Side-chain substitutions in a minibinder against an LprI-like domain

The target was the lysozyme inhibitor LprI-like N-terminal domain-containing protein from Paracoccaceae.

Target sequence: MTVDLRLLGMAFAGVLSLSGWVSAGFAQQLDCSNPVAQVEMTGCASLDYDKADAALNAVWKQAMAKAQEMDKSIGAGDVPAATILRDAQRAWIPYRDKACEAESLKARGGTLQQQLFYECLTRMTGIRTDDLASFATEY

Starting minibinder sequence: QPPMSPEQMARLEEIMQQLAVIMARMRRRAAQRAADDDDDDDDDDDIGAGSPARADAWHLRNLLQQLPNLLSQ

The two are predicted to dock like this:
Amino acid sequence: MTVDLRLLGMAFAGVLSLSGWVSAGFAQQLDCSNPVAQVEMTGCASLDYDKADAALNAVWKQAMAKAQEMDKSIGAGDVPAATILRDAQRAWIPYRDKACEAESLKARGGTLQQQLFYECLTRMTGIRTDDLASFATEY
Amino acid sequence: QPPMSPEQMARLEEIMQQLAVIMARMRRRAAQRAADDDDDDDDDDDIGAGSPARADAWHLRNLLQQLPNLLSQ
Repeated sequence: MTVDLRLLGMAFAGVLSLSGWVSAGFAQQLDCSNPVAQVEMTGCASLDYDKADAALNAVWKQAMAKAQEMDKSIGAGDVPAATILRDAQRAWIPYRDKACEAESLKARGGTLQQQLFYECLTRMTGIRTDDLASFATEY
Repeated sequence: QPPMSPEQMARLEEIMQQLAVIMARMRRRAAQRAADDDDDDDDDDDIGAGSPARADAWHLRNLLQQLPNLLSQ
């Protein structure tokens, strides 16, 4: 009594082929122009946050350069502008993170919750970027 | 243990899909941090550098917390 190893081999090859197609397609086909699945919408929201964070970091360098320029002419009793700006940013970051955790509670218990979290991070980071750009601008 | 409903199975599949995505993001970010290691760093230049990593950690933790609630239904 011999088990047909050819049928087993065909089934195994078929499963690997389907798994390979699904994995490769999903990993390579995140298209943010028209996301429809929740996992796509959450992935696109996280990419939007990555872009907003990069924009904040770029403006942060400009704002810090402005503060350091101000510090070239401060008095002996003055707190440096760079110190004040750095302290403000260190307080703002944990506030943003916690505020966005709270905002995401609107969808608590579902996978929409992570999308709302990233969307809130993007929005608040954009507002902070505008404020820092304003700080960096000479008046 | 009752069999999972079709709705529970669909939710489990979505959680597993999102876990795969977040783990891939965390791996790419870890590789980028290793490539960006620089002894000339300034705390001013890096003040927000951990923000995307913390967001990823929250995302992963939040997904993992949804599993016991789903499986206990």

All structures and changes in binding described here were computed from modelled interfaces, and none was measured.

The first mutant, Ala55Glu + Leu63Gln + Gln66Asn, sharply decreased predicted affinity relative to the starting design, which remained the incumbent. In the binder's third helix, Ala55 had rested against target Tyr49, Leu63 against target Gln114, and Gln66 against the target's Gly109–Gly110 loop. The mutant could not be placed reliably, so polar groups in nonpolar contacts and a shorter reach to the loop are only possible causes.

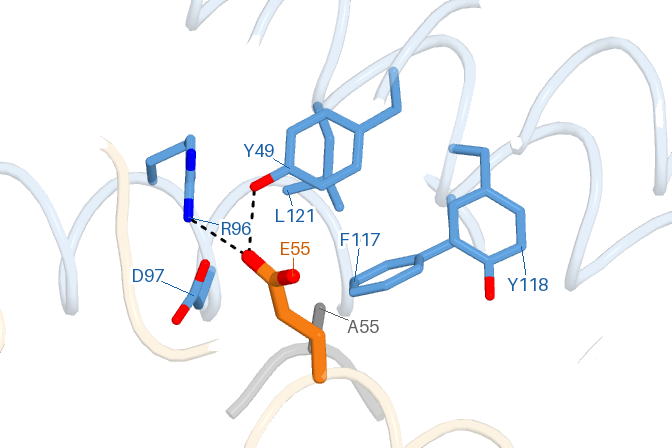
Ala55Glu near target Tyr49, Arg96 and Tyr118, with the old side chain gray, the new one orange and target residues blue. Only one of the repeated predictions is pictured each time, with dashes for its possible hydrogen bonds; the description keeps to bonds found in a majority of the models.

With Glu14Asp + Ser51Gln + His59Glu, the modelled interface improved, and this mutant became the incumbent. Asp14, in the first helix, kept the hydrogen bond to target Thr111, while Glu59 reproduced the histidine's contacts with target Gln114 and Tyr118. Gln51 preserved the bond to target Arg96 and also reached Ile93. That added packing may have helped, although no substitution was tested alone.

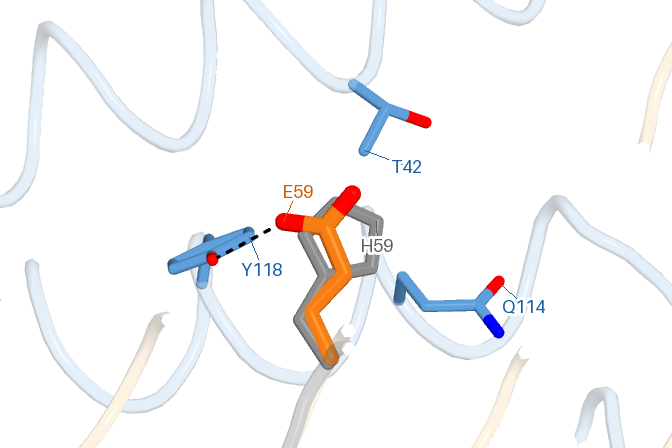
His59Glu beside target Thr42, Gln114 and Tyr118.

Arg29Met was predicted to diminish binding and was discarded. The first-helix arginine had formed a salt bridge with target Asp50, whereas the uncharged methionine found no stable partner. Binder Arg25 took up Asp50, apparently without compensating, and binder Gln51 lost its bond to target Arg96.

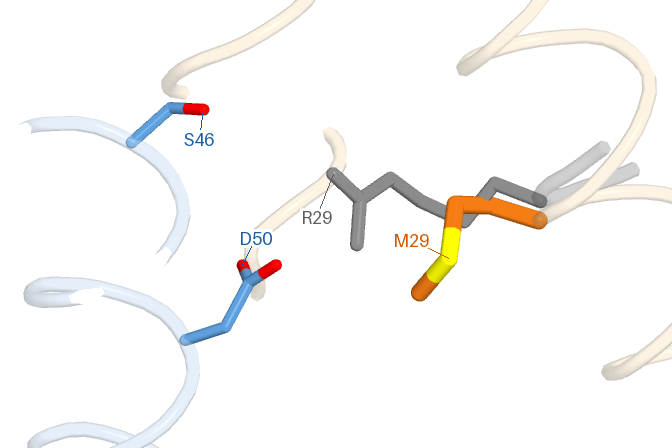
Arg29Met with target Ser46 and Asp50.

Gln18Gly left predicted affinity essentially unchanged, and the incumbent stood. From the first helix, the glutamine had touched target Val39 and hydrogen-bonded to Thr42 and Thr111, while glycine merely grazed Val39. Those bonds may have been worth little, or new contacts elsewhere, such as binder Ile47 with target Ile93, may have offset their loss.

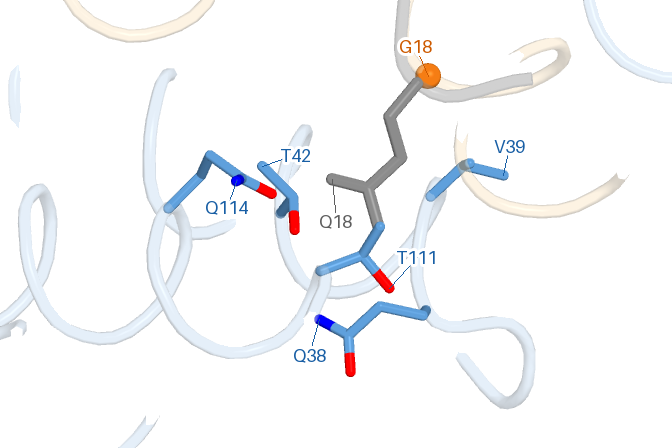
Gln18Gly facing target Val39, Thr42 and Thr111.

The modelled interface deteriorated severely with Val21Ile + Gln51Ala + Glu59Lys, which was set aside. The substitutions enlarged a side chain lying against target Val39, removed the amide bonded to target Arg96, and reversed the charge beside target Gln114 and Tyr118. No dependable complex emerged to show which mattered.

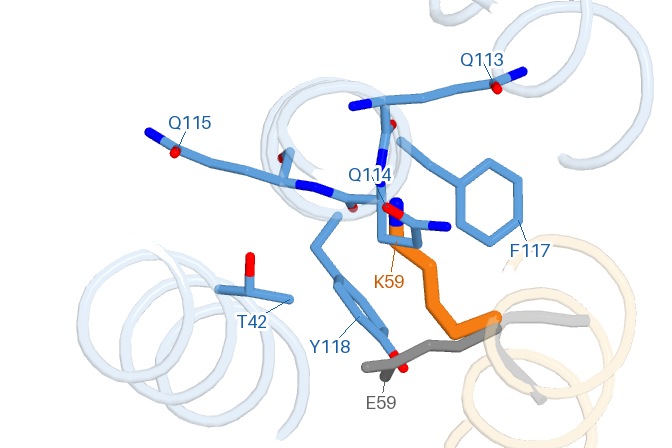
Glu59Lys, superimposed on the earlier design's pose, near target Gln114, Phe117 and Tyr118.

Asp45Leu made no appreciable difference to predicted binding and was not kept. The aspartate, in the binder's second helix, had paired with target Arg86, and the leucine only brushed target Trp60. The salt bridge therefore seemed dispensable, as solvent-exposed ion pairs often are.

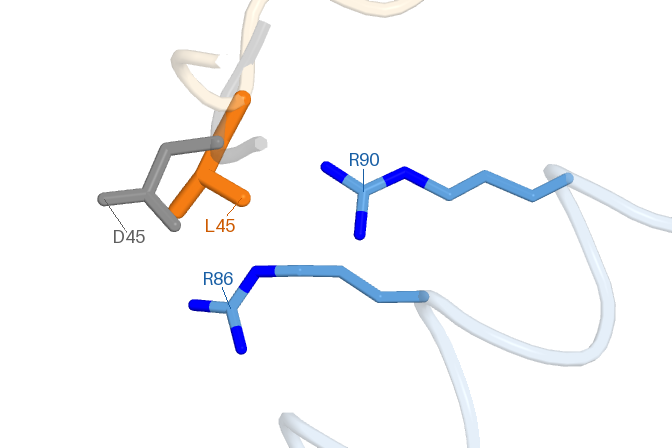
Asp45Leu with target Arg86 and Arg90.

Predicted affinity decreased for Arg25Lys + Asp44Asn + Asp45Glu, leaving the incumbent in place. Lys25 kept the hydrogen bond to target Ser46 and paired with Asp50, but lacked the arginine's bond to target Tyr118. Asn44 and Glu45 gave up salt bridges to target Arg90 and Arg86, respectively, and binder Gln51 lost its bond to target Arg96. Any of these losses could have contributed.

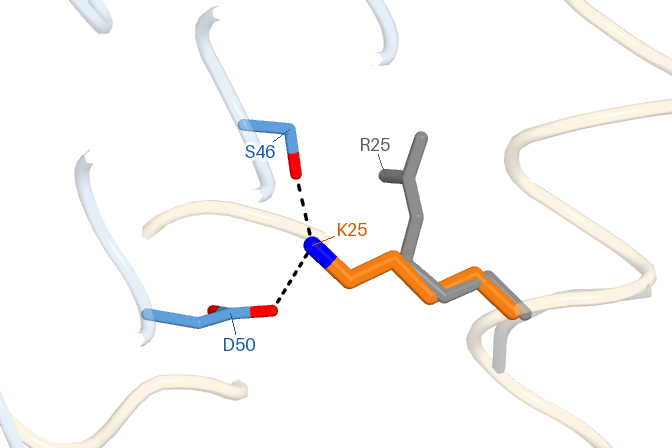
Arg25Lys near target Ser46 and Asp50, with the old binder superimposed on the new pose.

Gln18Glu + Ile47Leu + Gln51Ser was predicted to diminish binding and went no further. Glu18 still lay against target Val39 and Thr111, and Leu47 retained the isoleucine's contacts with target Trp60, Gln89 and Arg90, though not Arg86. Ser51 reached neither Ile93 nor Arg96 on the target, a plausible but unisolated cause.

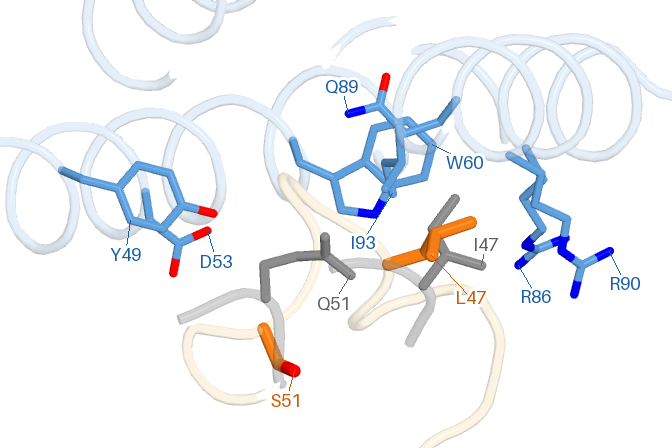
Ile47Leu and Gln51Ser among target Tyr49, Trp60, Gln89, Arg90 and Ile93.

The modelled interface held roughly level with Gln17Leu + Gln18Met + Asp44Asn, so the incumbent was retained. Leu17 added target Val22 to the existing Val39 contact, and Met18 traded hydrogen bonds for broader packing across target Gln38, Val39, Thr42 and Thr111. Asn44 lost the salt bridge to target Arg90. Gains and losses may have cancelled.

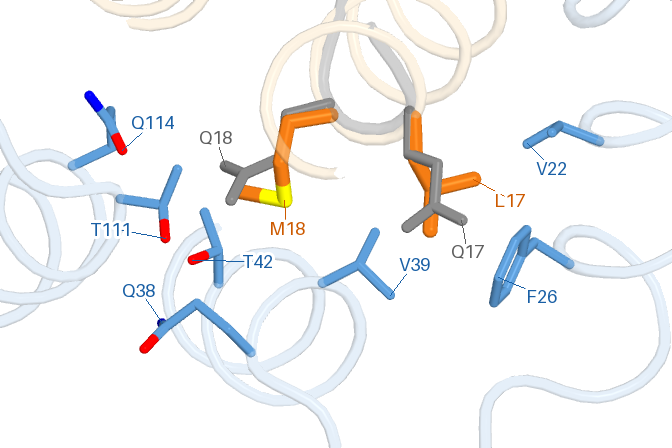
Gln17Leu and Gln18Met near target Val22, Val39 and Thr111, with the old binder superimposed on the new pose.

Arg29Asn + Ile47Trp + Gln51Tyr caused a large decrease in predicted affinity and was rejected. Asn29 lacked the charge that had paired with target Asp50, and bulky rings replaced the side chains that had fitted against target Trp60 and Ile93. Crowding was conceivable, but the binder's placement was too uncertain to confirm it.

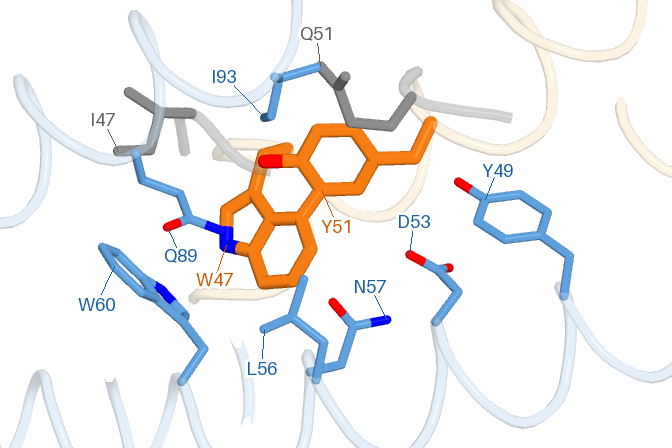
Ile47Trp and Gln51Tyr with target Tyr49, Trp60, Gln89 and Ile93.

For Asp45Asn + Arg54Tyr + Glu59Asp, the modelled interface deteriorated markedly, and the incumbent stayed. Tyr54, in the third helix, engaged target Asp97, Lys98 and Glu101, where arginine had only skimmed Asp97. Asp59 bonded to target Gln114 and Tyr118, while Asn45 lost the pairing with target Arg86. Nearby, binder Gln51, Pro52 and Ala55 lost contacts with target Arg96, Asp53 and Tyr49, respectively, suggesting that the new interactions came at the expense of the helix's seating.

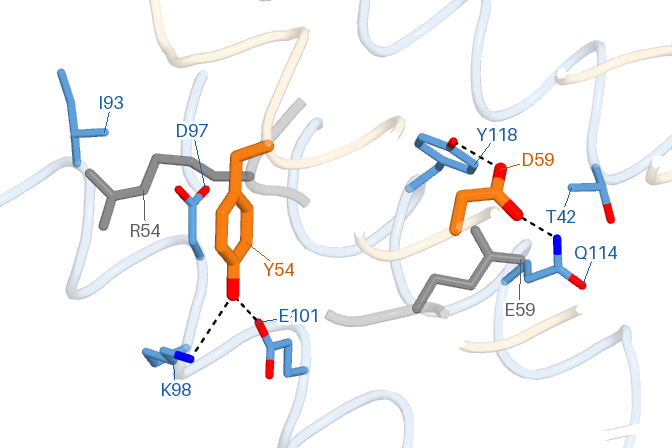
Arg54Tyr and Glu59Asp near target Asp97, Lys98, Glu101, Gln114 and Tyr118.

Gln18Gly + Asp45Glu + Ile47Leu had little effect on predicted affinity and was not adopted. Gly18 and Glu45 made no lasting contact with the target, while Leu47 still packed against target Trp60, Gln89 and Arg90. This tolerance suggested that Glu45 and Leu47 had not by themselves caused the earlier declines.

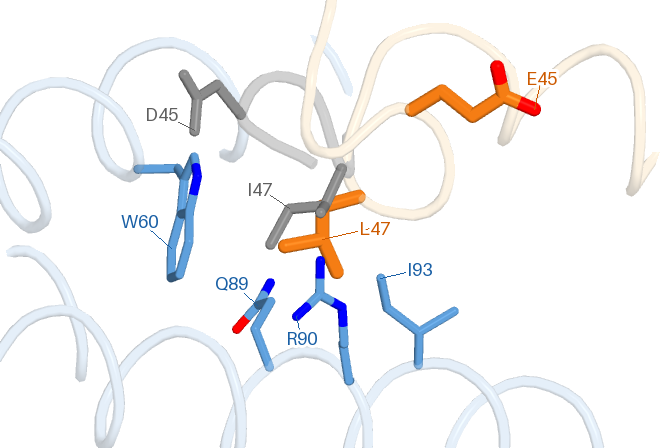
Asp45Glu and Ile47Leu near target Trp60, Gln89 and Arg90, with the old binder superimposed on the new pose.

Gly48Met was predicted to boost binding and gave a new incumbent. The second-helix glycine had scarcely reached target Asp53 and Asn57, whereas methionine nestled against target Leu56, Asn57, Trp60 and Gln89. Its flexible, nonpolar chain probably filled a vacant, partly hydrophobic site, outweighing the lost salt bridge between binder Asp44 and target Arg90.

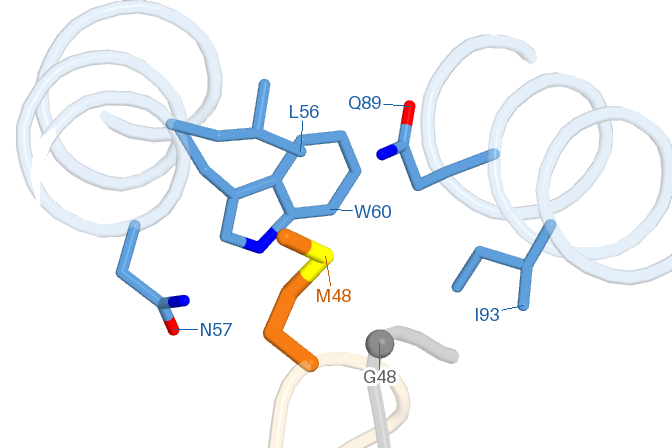
Gly48Met among target Leu56, Asn57, Trp60, Gln89 and Ile93.

Predicted affinity fell steeply with Gln18Leu + Asp45Trp + Gln51Tyr, which was dropped. Leu18 added packing against target Thr42, but Trp45 found no steady partner, and Tyr51 touched target Ile93 while forfeiting the bond to Arg96. The binder shifted, and its Met48 lost target Leu56. Both mutants containing Tyr51 had fared badly, casting suspicion on that ring without isolating it.

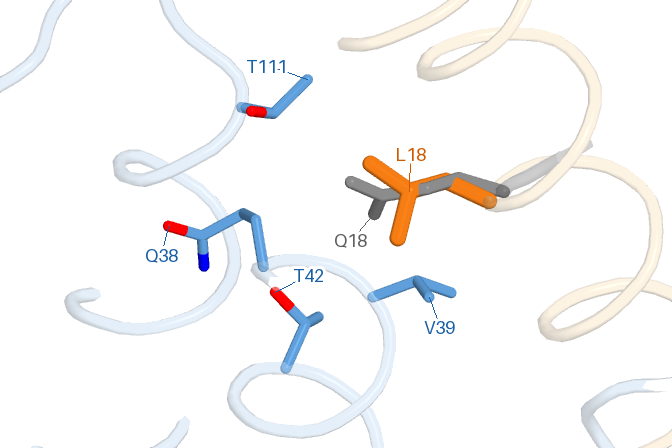
Gln18Leu facing target Gln38, Val39, Thr42 and Thr111.

Arg28Gln left the modelled interface about the same and was not carried forward. Neither side chain at this first-helix position engaged the target steadily, which probably explains why its charge mattered less than that of neighbouring Arg29.

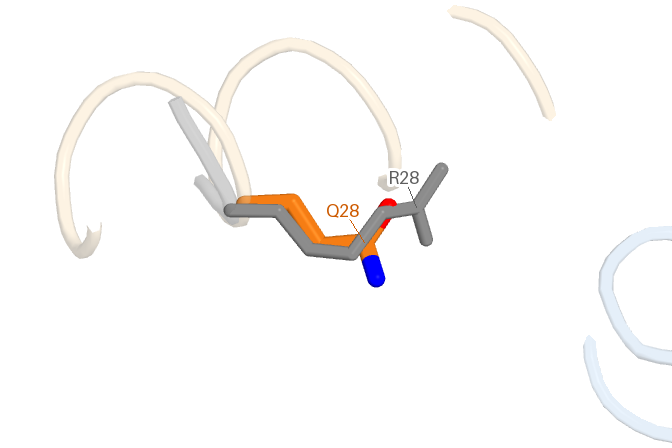
Arg28Gln, with no target residue close enough to be drawn.

Arg11His + Gln18Lys + Glu59Ile increased predicted affinity and replaced the incumbent. His11 packed against target Gly110 and Thr111, where arginine had only grazed Gly109. Lys18 hydrogen-bonded to target Gln38, Gln114 and the Thr111 backbone while lying along Val39 and Thr42. Ile59 gave up the bond to target Tyr118 but packed against Gln114, Phe117 and Tyr118, an aromatic-rich surface plausibly suited to a nonpolar residue. Binder Arg25 also paired with target Asp50. The individual contributions could not be separated.

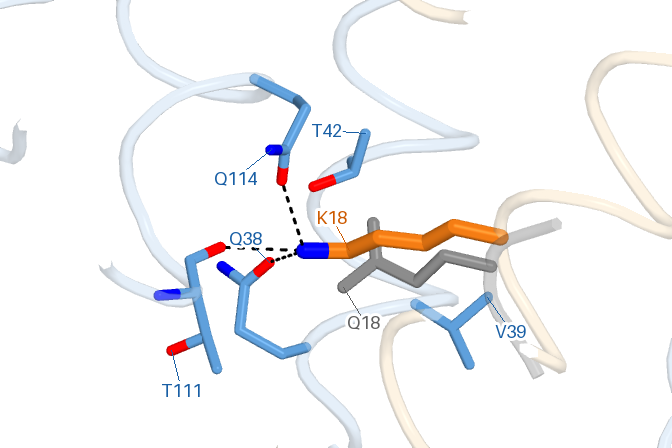
Gln18Lys with target Gln38, Val39, Thr42, Thr111 and Gln114.

This last mutant was the best overall. It differed from the starting design by Arg11His + Glu14Asp + Gln18Lys + Gly48Met + Ser51Gln + His59Ile, and had a confidently modelled interface with far higher predicted affinity.

Final minibinder sequence: QPPMSPEQMAHLEDIMQKLAVIMARMRRRAAQRAADDDDDDDDDDDIMAGQPARADAWILRNLLQQLPNLLSQ

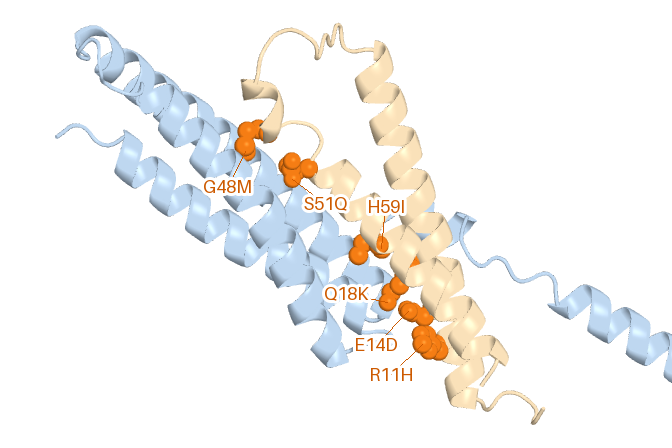
The final complex, with the target pale blue, the binder pale orange and side chains that differ from the start as orange spheres.

The predictions favored nonpolar side chains of moderate size around target Trp60: methionine at binder position 48, the only gain traced to a single substitution, and isoleucine or leucine at 47. They also favored positive charge facing target Asp50, especially Arg29, supported by Arg25. In the binder's third helix, Gln51 linked target Ile93 and Arg96, Ala55 rested on target Tyr49, and Trp58 and Ile59 packed against target Phe117. Long, polar Lys18 and aromatic His11 suited the region around the target's Thr111 loop, although they, like Ile59 and Gln51, were favored only in combination.

Binder position 28 and the salt bridge from position 45 appeared to matter little. The predictions argued against removing the charge at 29 and, less certainly, against large rings at 47, 51 or 54, lysine at 59, and changes that broke the bond to target Arg96 or disturbed the contacts of binder positions 55, 63 and 66.